Q: How does a nanobody grip a surface where exposed hydrophobic side chains lie among charges, amides and loop backbone? The target is a ferrous iron transporter FeoA-like domain-containing protein from Fusobacteriaceae.

Target sequence: MTPLVFAEQNKEFVIKEIKGRDKDKNRLTEKGFCIGNKICLLRDDQSNYIVKINDTKYVLNFGLANKIIIDNE

Starting nanobody: QWQLVESGGGLVQAGGSLRLSCTASGFTYSIDKGGWYRQTAGNEREWVAFIISNGRTNYADSVKGRFTISRDNAKNTVYLQMNSLKPEDTAVYYCAAAMAYDYDKKHWGQGTPVTVSS

The predicted pose of the binder on its target:
Amino acid sequence: MTPLVFAEQNKEFVIKEIKGRDKDKNRLTEKGFCIGNKICLLRDDQSNYIVKINDTKYVLNFGLANKIIIDNE
Amino acid sequence: QWQLVESGGGLVQAGGSLRLSCTASGFTYSIDKGGWYRQTAGNEREWVAFIISNGRTNYADSVKGRFTISRDNAKNTVYLQMNSLKPEDTAVYYCAAAMAYDYDKKHWGQGTPVTVSS
């Protein structure tokens, strides 16, 4: 497993774990960031993480992006 | 030709310390994100720690409070200070890095063995 922040860009991975407190988990889950969903890191600039889930793009800050753990590929 | 060059592994007694170094050589651009993985025989590589270019870090729960990752941008080098080592930390440690302006690839070192004796 690896953090999304340290994943290769433009490659699809599976979400394995969402870390952090319940409020952070709920915020992510409400947007579709669920264990088992596929996620792709499209771009980051250290502060903003552009990700894709189910053909929808989202912008996460570092604090939220840092809580997403993906599988290794 | 480019490579990540690891050093600092070896044999140490439980409770001891080691410092791993990883220097990027021959790349056009500097390290953007650097980190460490480790692997025991028959298992998948396990993420240990990462550091990004603005100095923010994260650690696997198993090493929090014992390991510290840092970087020296002038030397294009990432360090892993490993304190309070346990036999469970015995593994081959791999440096991994994504370079600035080449973010869709993660590069890997050859690995450096660490053995923690009881």
């Amino acid at each position: 497993m690896t953090p999304l922040v340290f994943a290769e860009q433009n490659k699809e991975f599976v979400i394995k774990e969402i870390k952090g407190r319940d409020k952070d988990k709920n915020r992510l889950t409400e947007k579709g960031f669920c264990i088992g969903n596929k996620i792709c890191l499209l771009r980051d600039d250290q502060s903003n993480y552009i990700v894709k889930i189910n053909d929808t793009k989202y912008v996460l800050n570092f604090g939220l992006a840092n809580k997403i753990i993906i599988d290794n590929e | 030709q480019w490579q990540l060059v690891e050093s600092g592994g070896g044999l140490v007694q439980a409770g001891g310390s080691l410092r791993l170094s990883c220097t990027a050589s021959g790349f056009t651009y500097s390290i953007d994100k650097g980190g460490w993985y480790r692997q025991t025989a028959g298992n998948e590589r396990e993420w240990v720690a990462f550091i990004i270019s603005n100095g923010r870090t994260n650690y696997a729960d198993s090493v929090k409070g014992r390991f510290t990752i840092s970087r020296d941008n002038a030397k294009n080098t990432v360090y892993l200070q490993m304190n309070s080592l346990k036999p469970e930390d015995t593994a081959v440690y791999y440096c991994a890095a994504a370079m600035a302006y080449d973010y869709d690839k993660k590069h890997w070192g050859q690995g450096t063995p660490v053995t923690v004796s009881s």

A: It has to cover the greasy parts while giving nearby polar groups a partner. The target offers Pro3, Val5 and Phe6 on its N-terminal loop and Phe62 on a helix, along with polar residues such as Glu8, Gln9, Asp44 and Gln46. Every structure and outcome here is a computer prediction, not a measurement. Numbering is sequential along each chain and follows no antibody scheme. Each design is built on and compared with the best so far, called the reference.

Q: What comes of changing the binder's arginine 56 to asparagine and aspartate 104 to threonine?

A: A predicted gain, and this becomes the reference. In CDR2, Asn56 rests against target Phe62 as the arginine does. In CDR3, Thr104 only grazes target Glu8, Gln9 and Asn10, whereas the aspartate leans on Gln9. Removing a negative charge near Glu8 may help, but neither mutation can be credited alone.

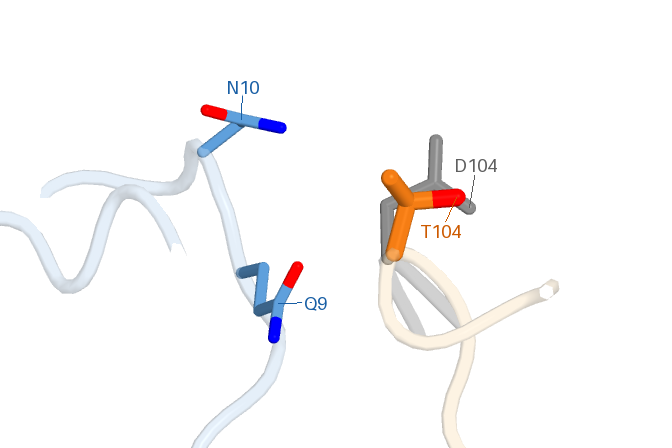
Aspartate 104 to threonine near target Gln9 and Asn10, with the old side chain gray, the new one orange and target residues blue. These views use one predicted model apiece and draw its polar contacts as dashes; the text goes by what most predictions agree on, which may be fewer bonds.

Q: And isoleucine 52 to tyrosine, in CDR2?

A: Computed binding goes down sharply. Isoleucine fits against target Gln46 and Phe62. Tyrosine keeps Phe62, reaches Val5 and hydrogen bonds to Tyr49, but leaves Gln46, and the binder's Phe50 loses its own contact with Phe62. The larger ring probably disrupts neighboring packing.

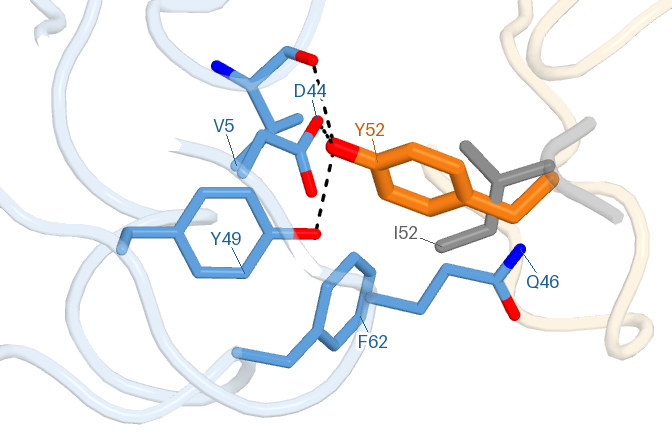
Isoleucine 52 to tyrosine, with target Val5, Asp44, Gln46, Tyr49 and Phe62.

Q: What about nearby phenylalanine 50 to histidine?

A: It is predicted to bind more weakly, and in a different pose. Phenylalanine spans target Pro3, Val5, Phe6 and Phe62, while histidine meets Thr2 and Phe6. A smaller, polar ring seems less suited to bridging this hydrophobic patch.

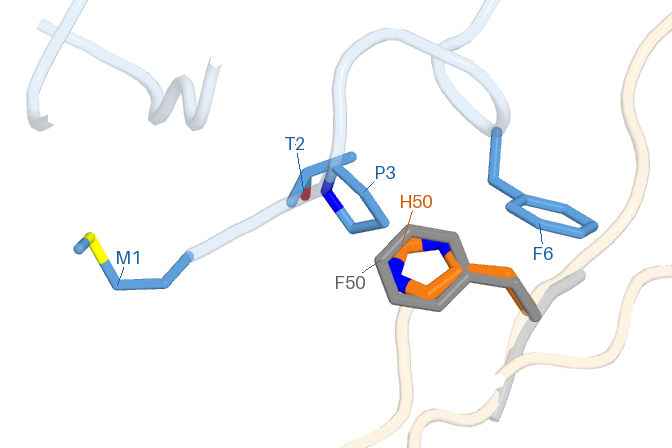
Phenylalanine 50 to histidine, the old binder laid onto the new pose, with target Met1, Thr2, Pro3 and Phe6.

Q: How does serine 53 to leucine fare, also in CDR2?

A: Computed binding goes up, and Leu53 joins the reference. Serine's hydrogen bond to target Gln46 gives way to nonpolar contact with that residue, while the backbone of binder Asn54 regains a bond to Gln46 lost in the first design. The glutamine thus gets both cover and a polar partner, which may explain the gain.

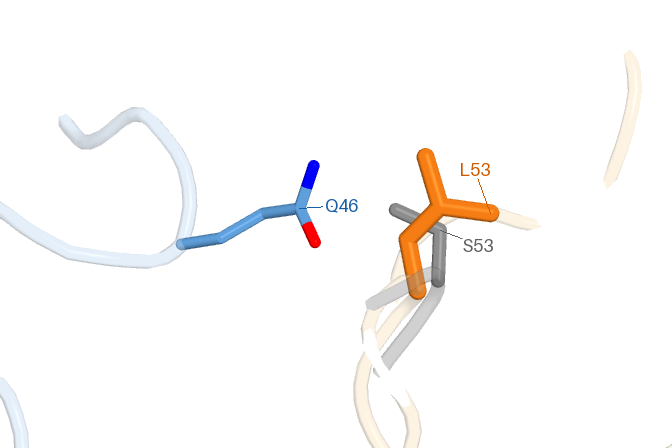
Serine 53 to leucine beside target Gln46.

Q: What does lysine 105 to arginine do in CDR3?

A: Predicted binding is essentially unchanged, so lysine stays. Both side chains are positive, and either one only brushes target Glu8.

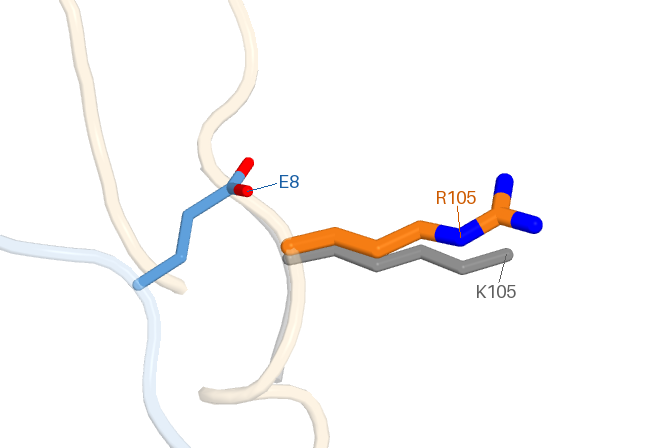
Lysine 105 to arginine near target Glu8.

Q: And leucine 53 to tryptophan?

A: That is a predicted loss. Leucine lies against target Gln46, but tryptophan hardly engages it, perhaps being too bulky to settle there. New hydrogen bonds to Gln46 from binder Asp32 and Asn54 do not compensate.

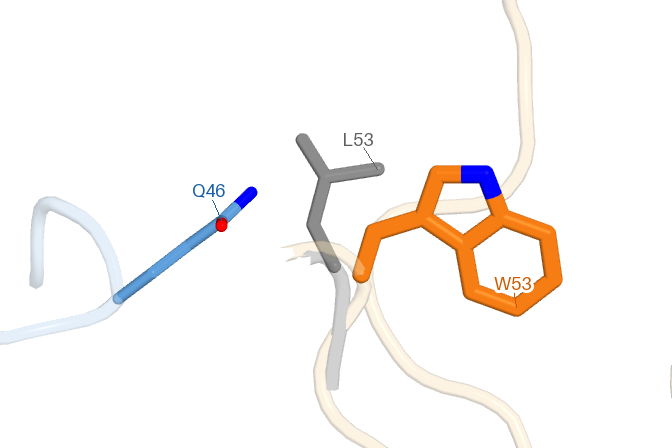
Leucine 53 to tryptophan, with target Gln46.

Q: What happens with tyrosine 103 to leucine, in CDR3?

A: It is predicted to stabilize the complex and is carried forward. Both residues lie against target Gln9 and share a backbone-to-backbone hydrogen bond with it. The differences appear elsewhere: binder Thr104 now settles against Gln9, and framework Trp47 against target Phe6. Leucine may let the binder seat more closely.

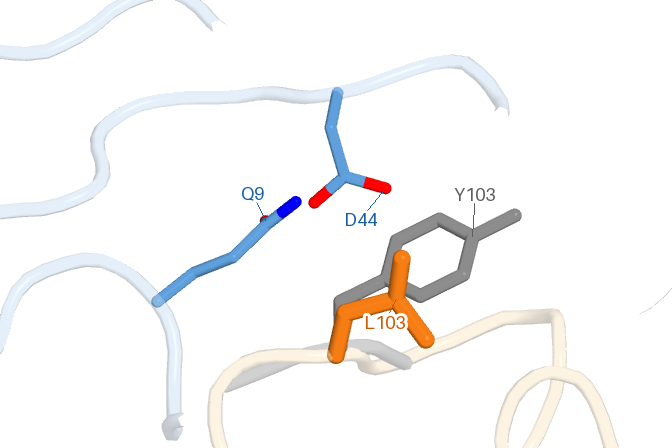
Tyrosine 103 to leucine, with target Gln9 and Asp44.

Q: How about leucine 53 to tyrosine?

A: Computed binding goes down. Tyrosine keeps the contact with target Gln46, and binder Asp32 adds a hydrogen bond to it, so the contacts do not explain the loss. Taken with tryptophan, it suggests that this position prefers a medium aliphatic side chain to an aromatic one.

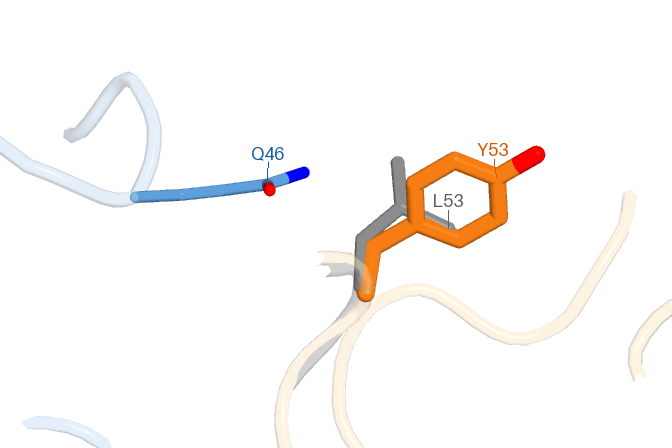
Leucine 53 to tyrosine next to target Gln46.

Q: In CDR1, what follows from lysine 33 to methionine?

A: A large predicted loss, with no reliable placement of the binder. Lysine forms a salt bridge with target Asp44, hydrogen bonds to the Val5 backbone and lies along Phe6. Methionine offers a similar flexible chain without the charged tip, which points to those polar interactions as important.

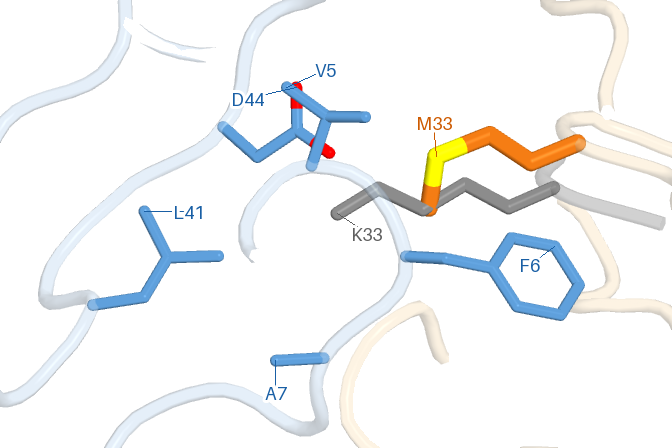
Lysine 33 to methionine among target Val5, Phe6, Ala7, Leu41 and Asp44.

Q: And glycine 34 to valine together with alanine 96 to tryptophan?

A: The pair is predicted to destabilize the complex severely, and no trustworthy pose emerges. In the reference, Gly34 in CDR1 skims target Phe6 and Ala96 in CDR3 sits against it. Crowding around that ring is plausible, though the two effects cannot be separated.

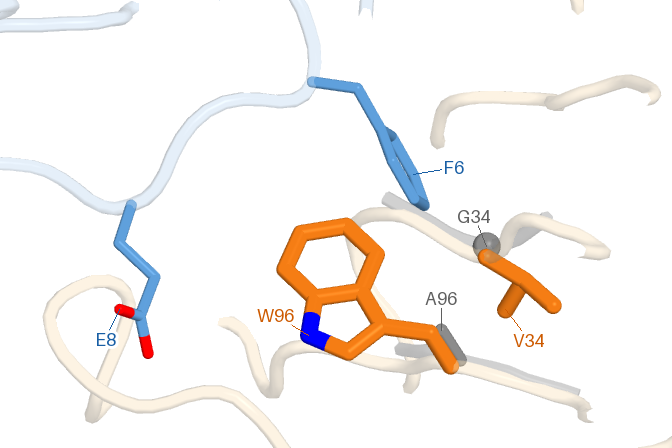
Alanine 96 to tryptophan and glycine 34 to valine, with target Phe6 and Glu8.

Q: What does leucine 103 to asparagine give?

A: A predicted loss. Leucine's close contact and backbone hydrogen bond with target Gln9 disappear, leaving asparagine only glancing at Gln9 and Asp44. Even a backbone bond apparently depends on a side chain that holds the loop in place.

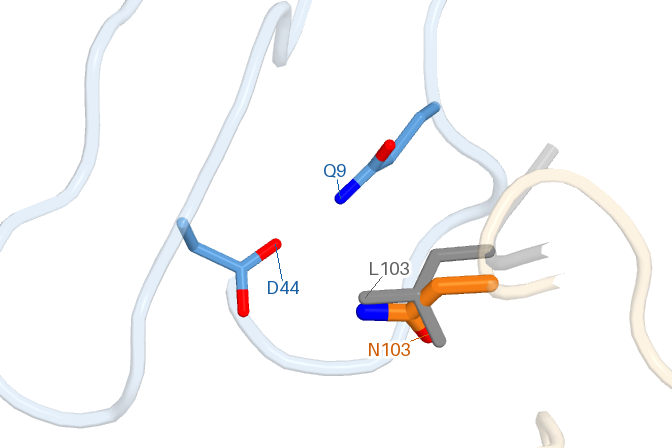
Leucine 103 to asparagine near target Gln9 and Asp44.

Q: What about alanine 96 to lysine?

A: This design is predicted to bind far more weakly. Lysine still touches target Phe6 and adds a hydrogen bond to its backbone. However, binder Lys33 loses its bond to target Val5, and binder Trp47 and Ile52 part from Phe6 and Gln46, respectively. A long, charged side chain seems to disturb a space that suits a methyl group.

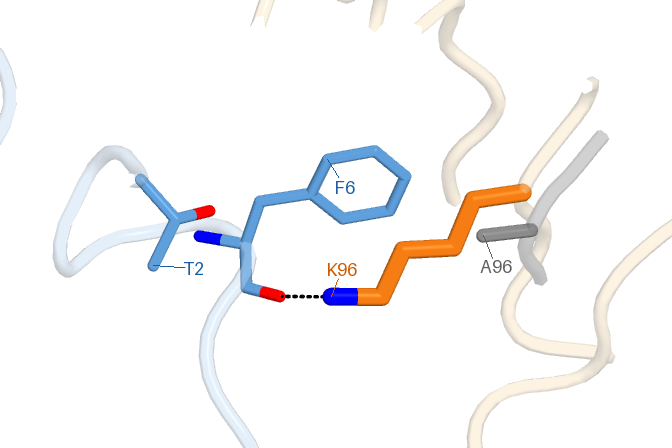
Alanine 96 to lysine, with target Thr2 and Phe6.

Q: And threonine 104 to serine?

A: Computed binding holds about level, and threonine is kept. Serine stays against target Gln9 but gives up Asn10, suggesting that the latter contact adds little.

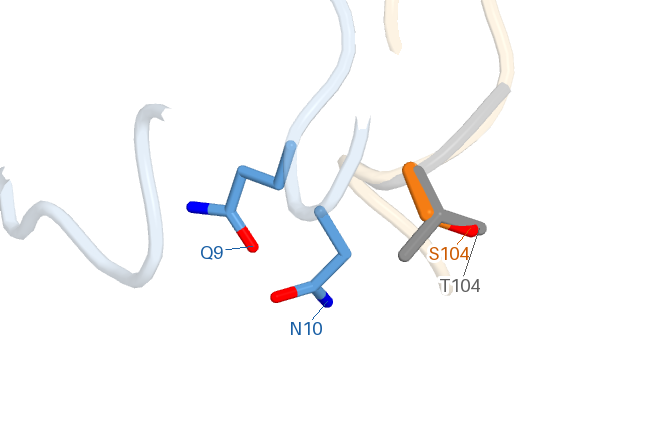
Threonine 104 to serine beside target Gln9 and Asn10.

Q: How do leucine 103 to tyrosine and threonine 104 to tyrosine do together?

A: They are predicted to destabilize the complex. Both tyrosines touch target Gln9, but the backbone bond to it and the Asn10 contact are gone. Tyrosine already trails leucine at 103 in the earlier comparison, so the share due to Tyr104 is unclear.

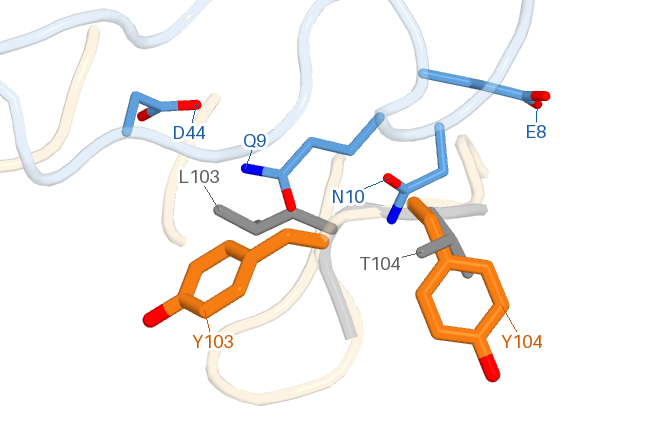
Leucine 103 and threonine 104 each to tyrosine, with target Glu8, Gln9, Asn10 and Asp44.

Q: What is the effect of glycine 35 to lysine, in CDR1?

A: Computed binding goes down steeply, and the binder's placement becomes uncertain. Glycine lies at the edge of target Phe6, so lysine probably forces bulk and charge into tight, hydrophobic surroundings.

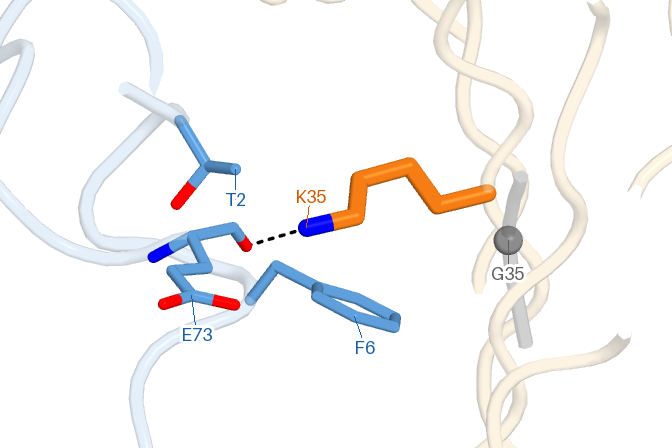
Glycine 35 to lysine, with target Thr2, Phe6 and Glu73.

Q: And threonine 57 to tyrosine with alanine 98 to leucine?

A: This design is predicted to bind more tightly and becomes the reference. In CDR3, Ala98 has no consistent target contact, whereas leucine reaches Phe6 and Glu8. In CDR2, either residue at 57 only skirts target Phe62 and Asn66. The new leucine contacts offer a possible explanation, but neither mutation is seen alone.

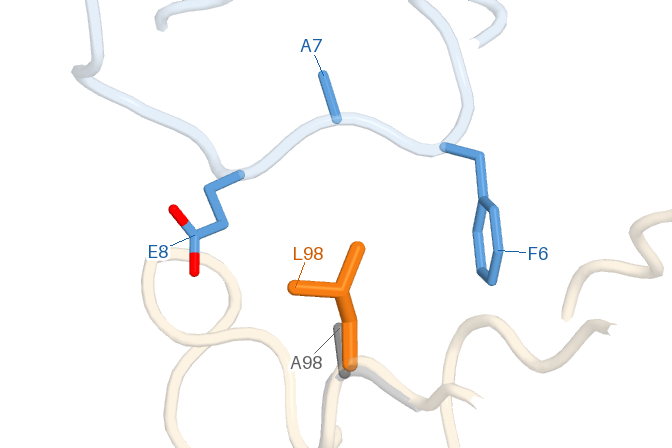
Alanine 98 to leucine, with target Phe6, Ala7 and Glu8.

Q: What about asparagine 58 to glycine, in CDR2?

A: There is no clear predicted change, so asparagine remains. Its hydrogen bond and close contact with target Asn66 vanish, while binder Phe50 picks up contact with Asn66, possibly compensating. An exposed hydrogen bond can also be worth little, since water competes for it.

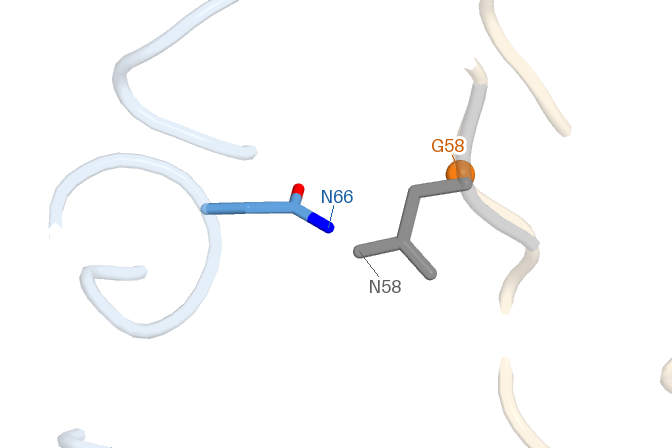
Asparagine 58 to glycine beside target Asn66.

Q: How does glycine 35 to leucine turn out?

A: It brings a predicted loss. Leucine presses against target Thr2 and Phe6, but framework Tyr37 and Trp47 both come off Phe6, and Tyr37 loses its hydrogen bond to Thr2, though both now lie against that threonine. Even an uncharged side chain here appears to displace more useful contacts.

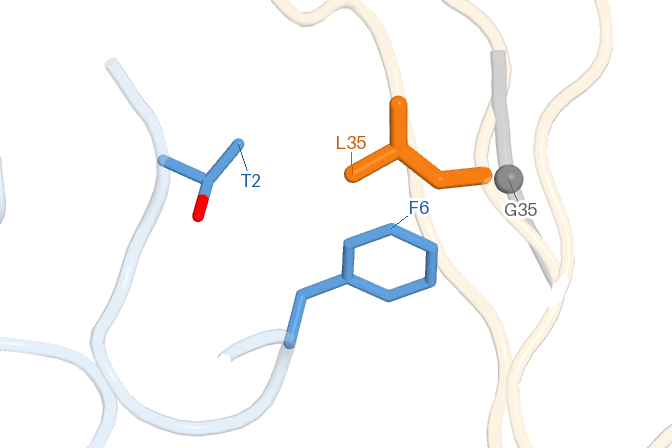
Glycine 35 to leucine near target Thr2 and Phe6.

Q: And lysine 33 to aspartate?

A: The predicted loss is large, and no dependable pose is found. Aspartate cannot replace lysine's bonds to target Val5 and Asp44, and would bring a like charge toward Asp44. Since neutral methionine also fares badly, losing the ammonium group is the likely common cause.

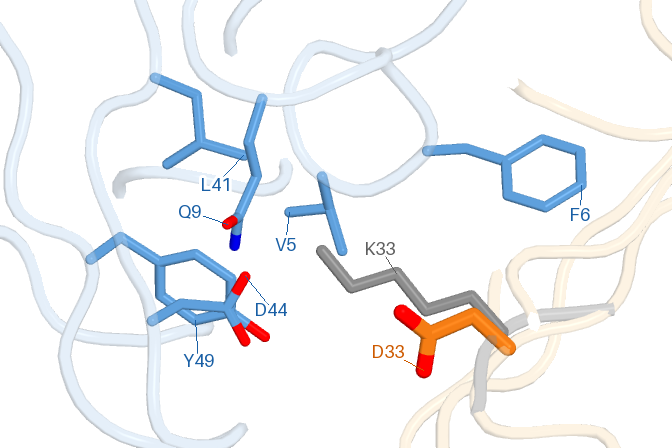
Lysine 33 to aspartate, the variant laid onto the earlier design's pose, with target Val5, Phe6, Gln9, Leu41, Asp44 and Tyr49.

Q: Which design is best overall?

A: The current reference, which carries serine 53 to leucine, arginine 56 to asparagine, threonine 57 to tyrosine, alanine 98 to leucine, tyrosine 103 to leucine and aspartate 104 to threonine. It shows a large predicted gain over the start, with a confidently modelled interface.

Its sequence: QWQLVESGGGLVQAGGSLRLSCTASGFTYSIDKGGWYRQTAGNEREWVAFIILNGNYNYADSVKGRFTISRDNAKNTVYLQMNSLKPEDTAVYYCAALMAYDLTKKHWGQGTPVTVSS

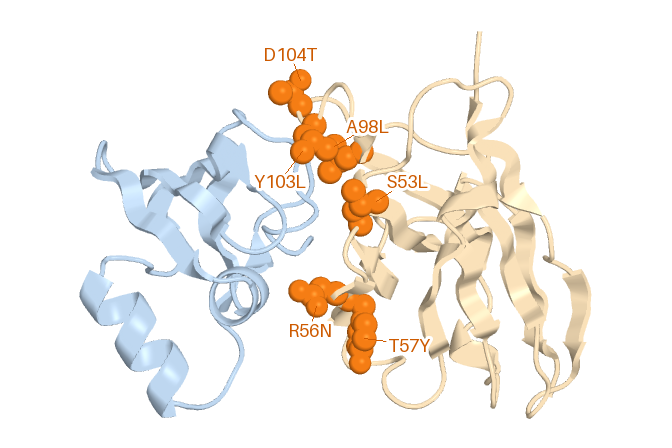
The whole final complex, target pale blue and binder pale orange, with side chains that differ from the start as orange spheres.

Q: So what does this target want from a binder?

A: The predictions favor a close hydrophobic enclosure for target Phe6, lined by binder Tyr37, Trp47, Phe50, Ala96 and, in the best design, Leu98. Phe50 and Ile52 extend that surface to target Phe62. Beside it, position 33 needs a long, positive side chain, with lysine linking target Asp44 and the Val5 backbone.

Toward the edges, they favor leucine at 53 against target Gln46 and at 103 against Gln9, with the backbone bond to Gln9 intact. Binder Lys106 bonds to the target's N-terminal loop and Asp61 pairs with target Lys19, though neither is varied. Glycine at 58, serine at 104 and arginine at 105 are tolerated.

They disfavor removing the positive charge at 33, enlarging Gly35 or Ala96, putting histidine at 50 or asparagine at 103, and placing aromatic rings at 52 or 53. A new hydrogen bond is no reason to accept a mutation that disturbs the packing around the target's Phe6 and Phe62.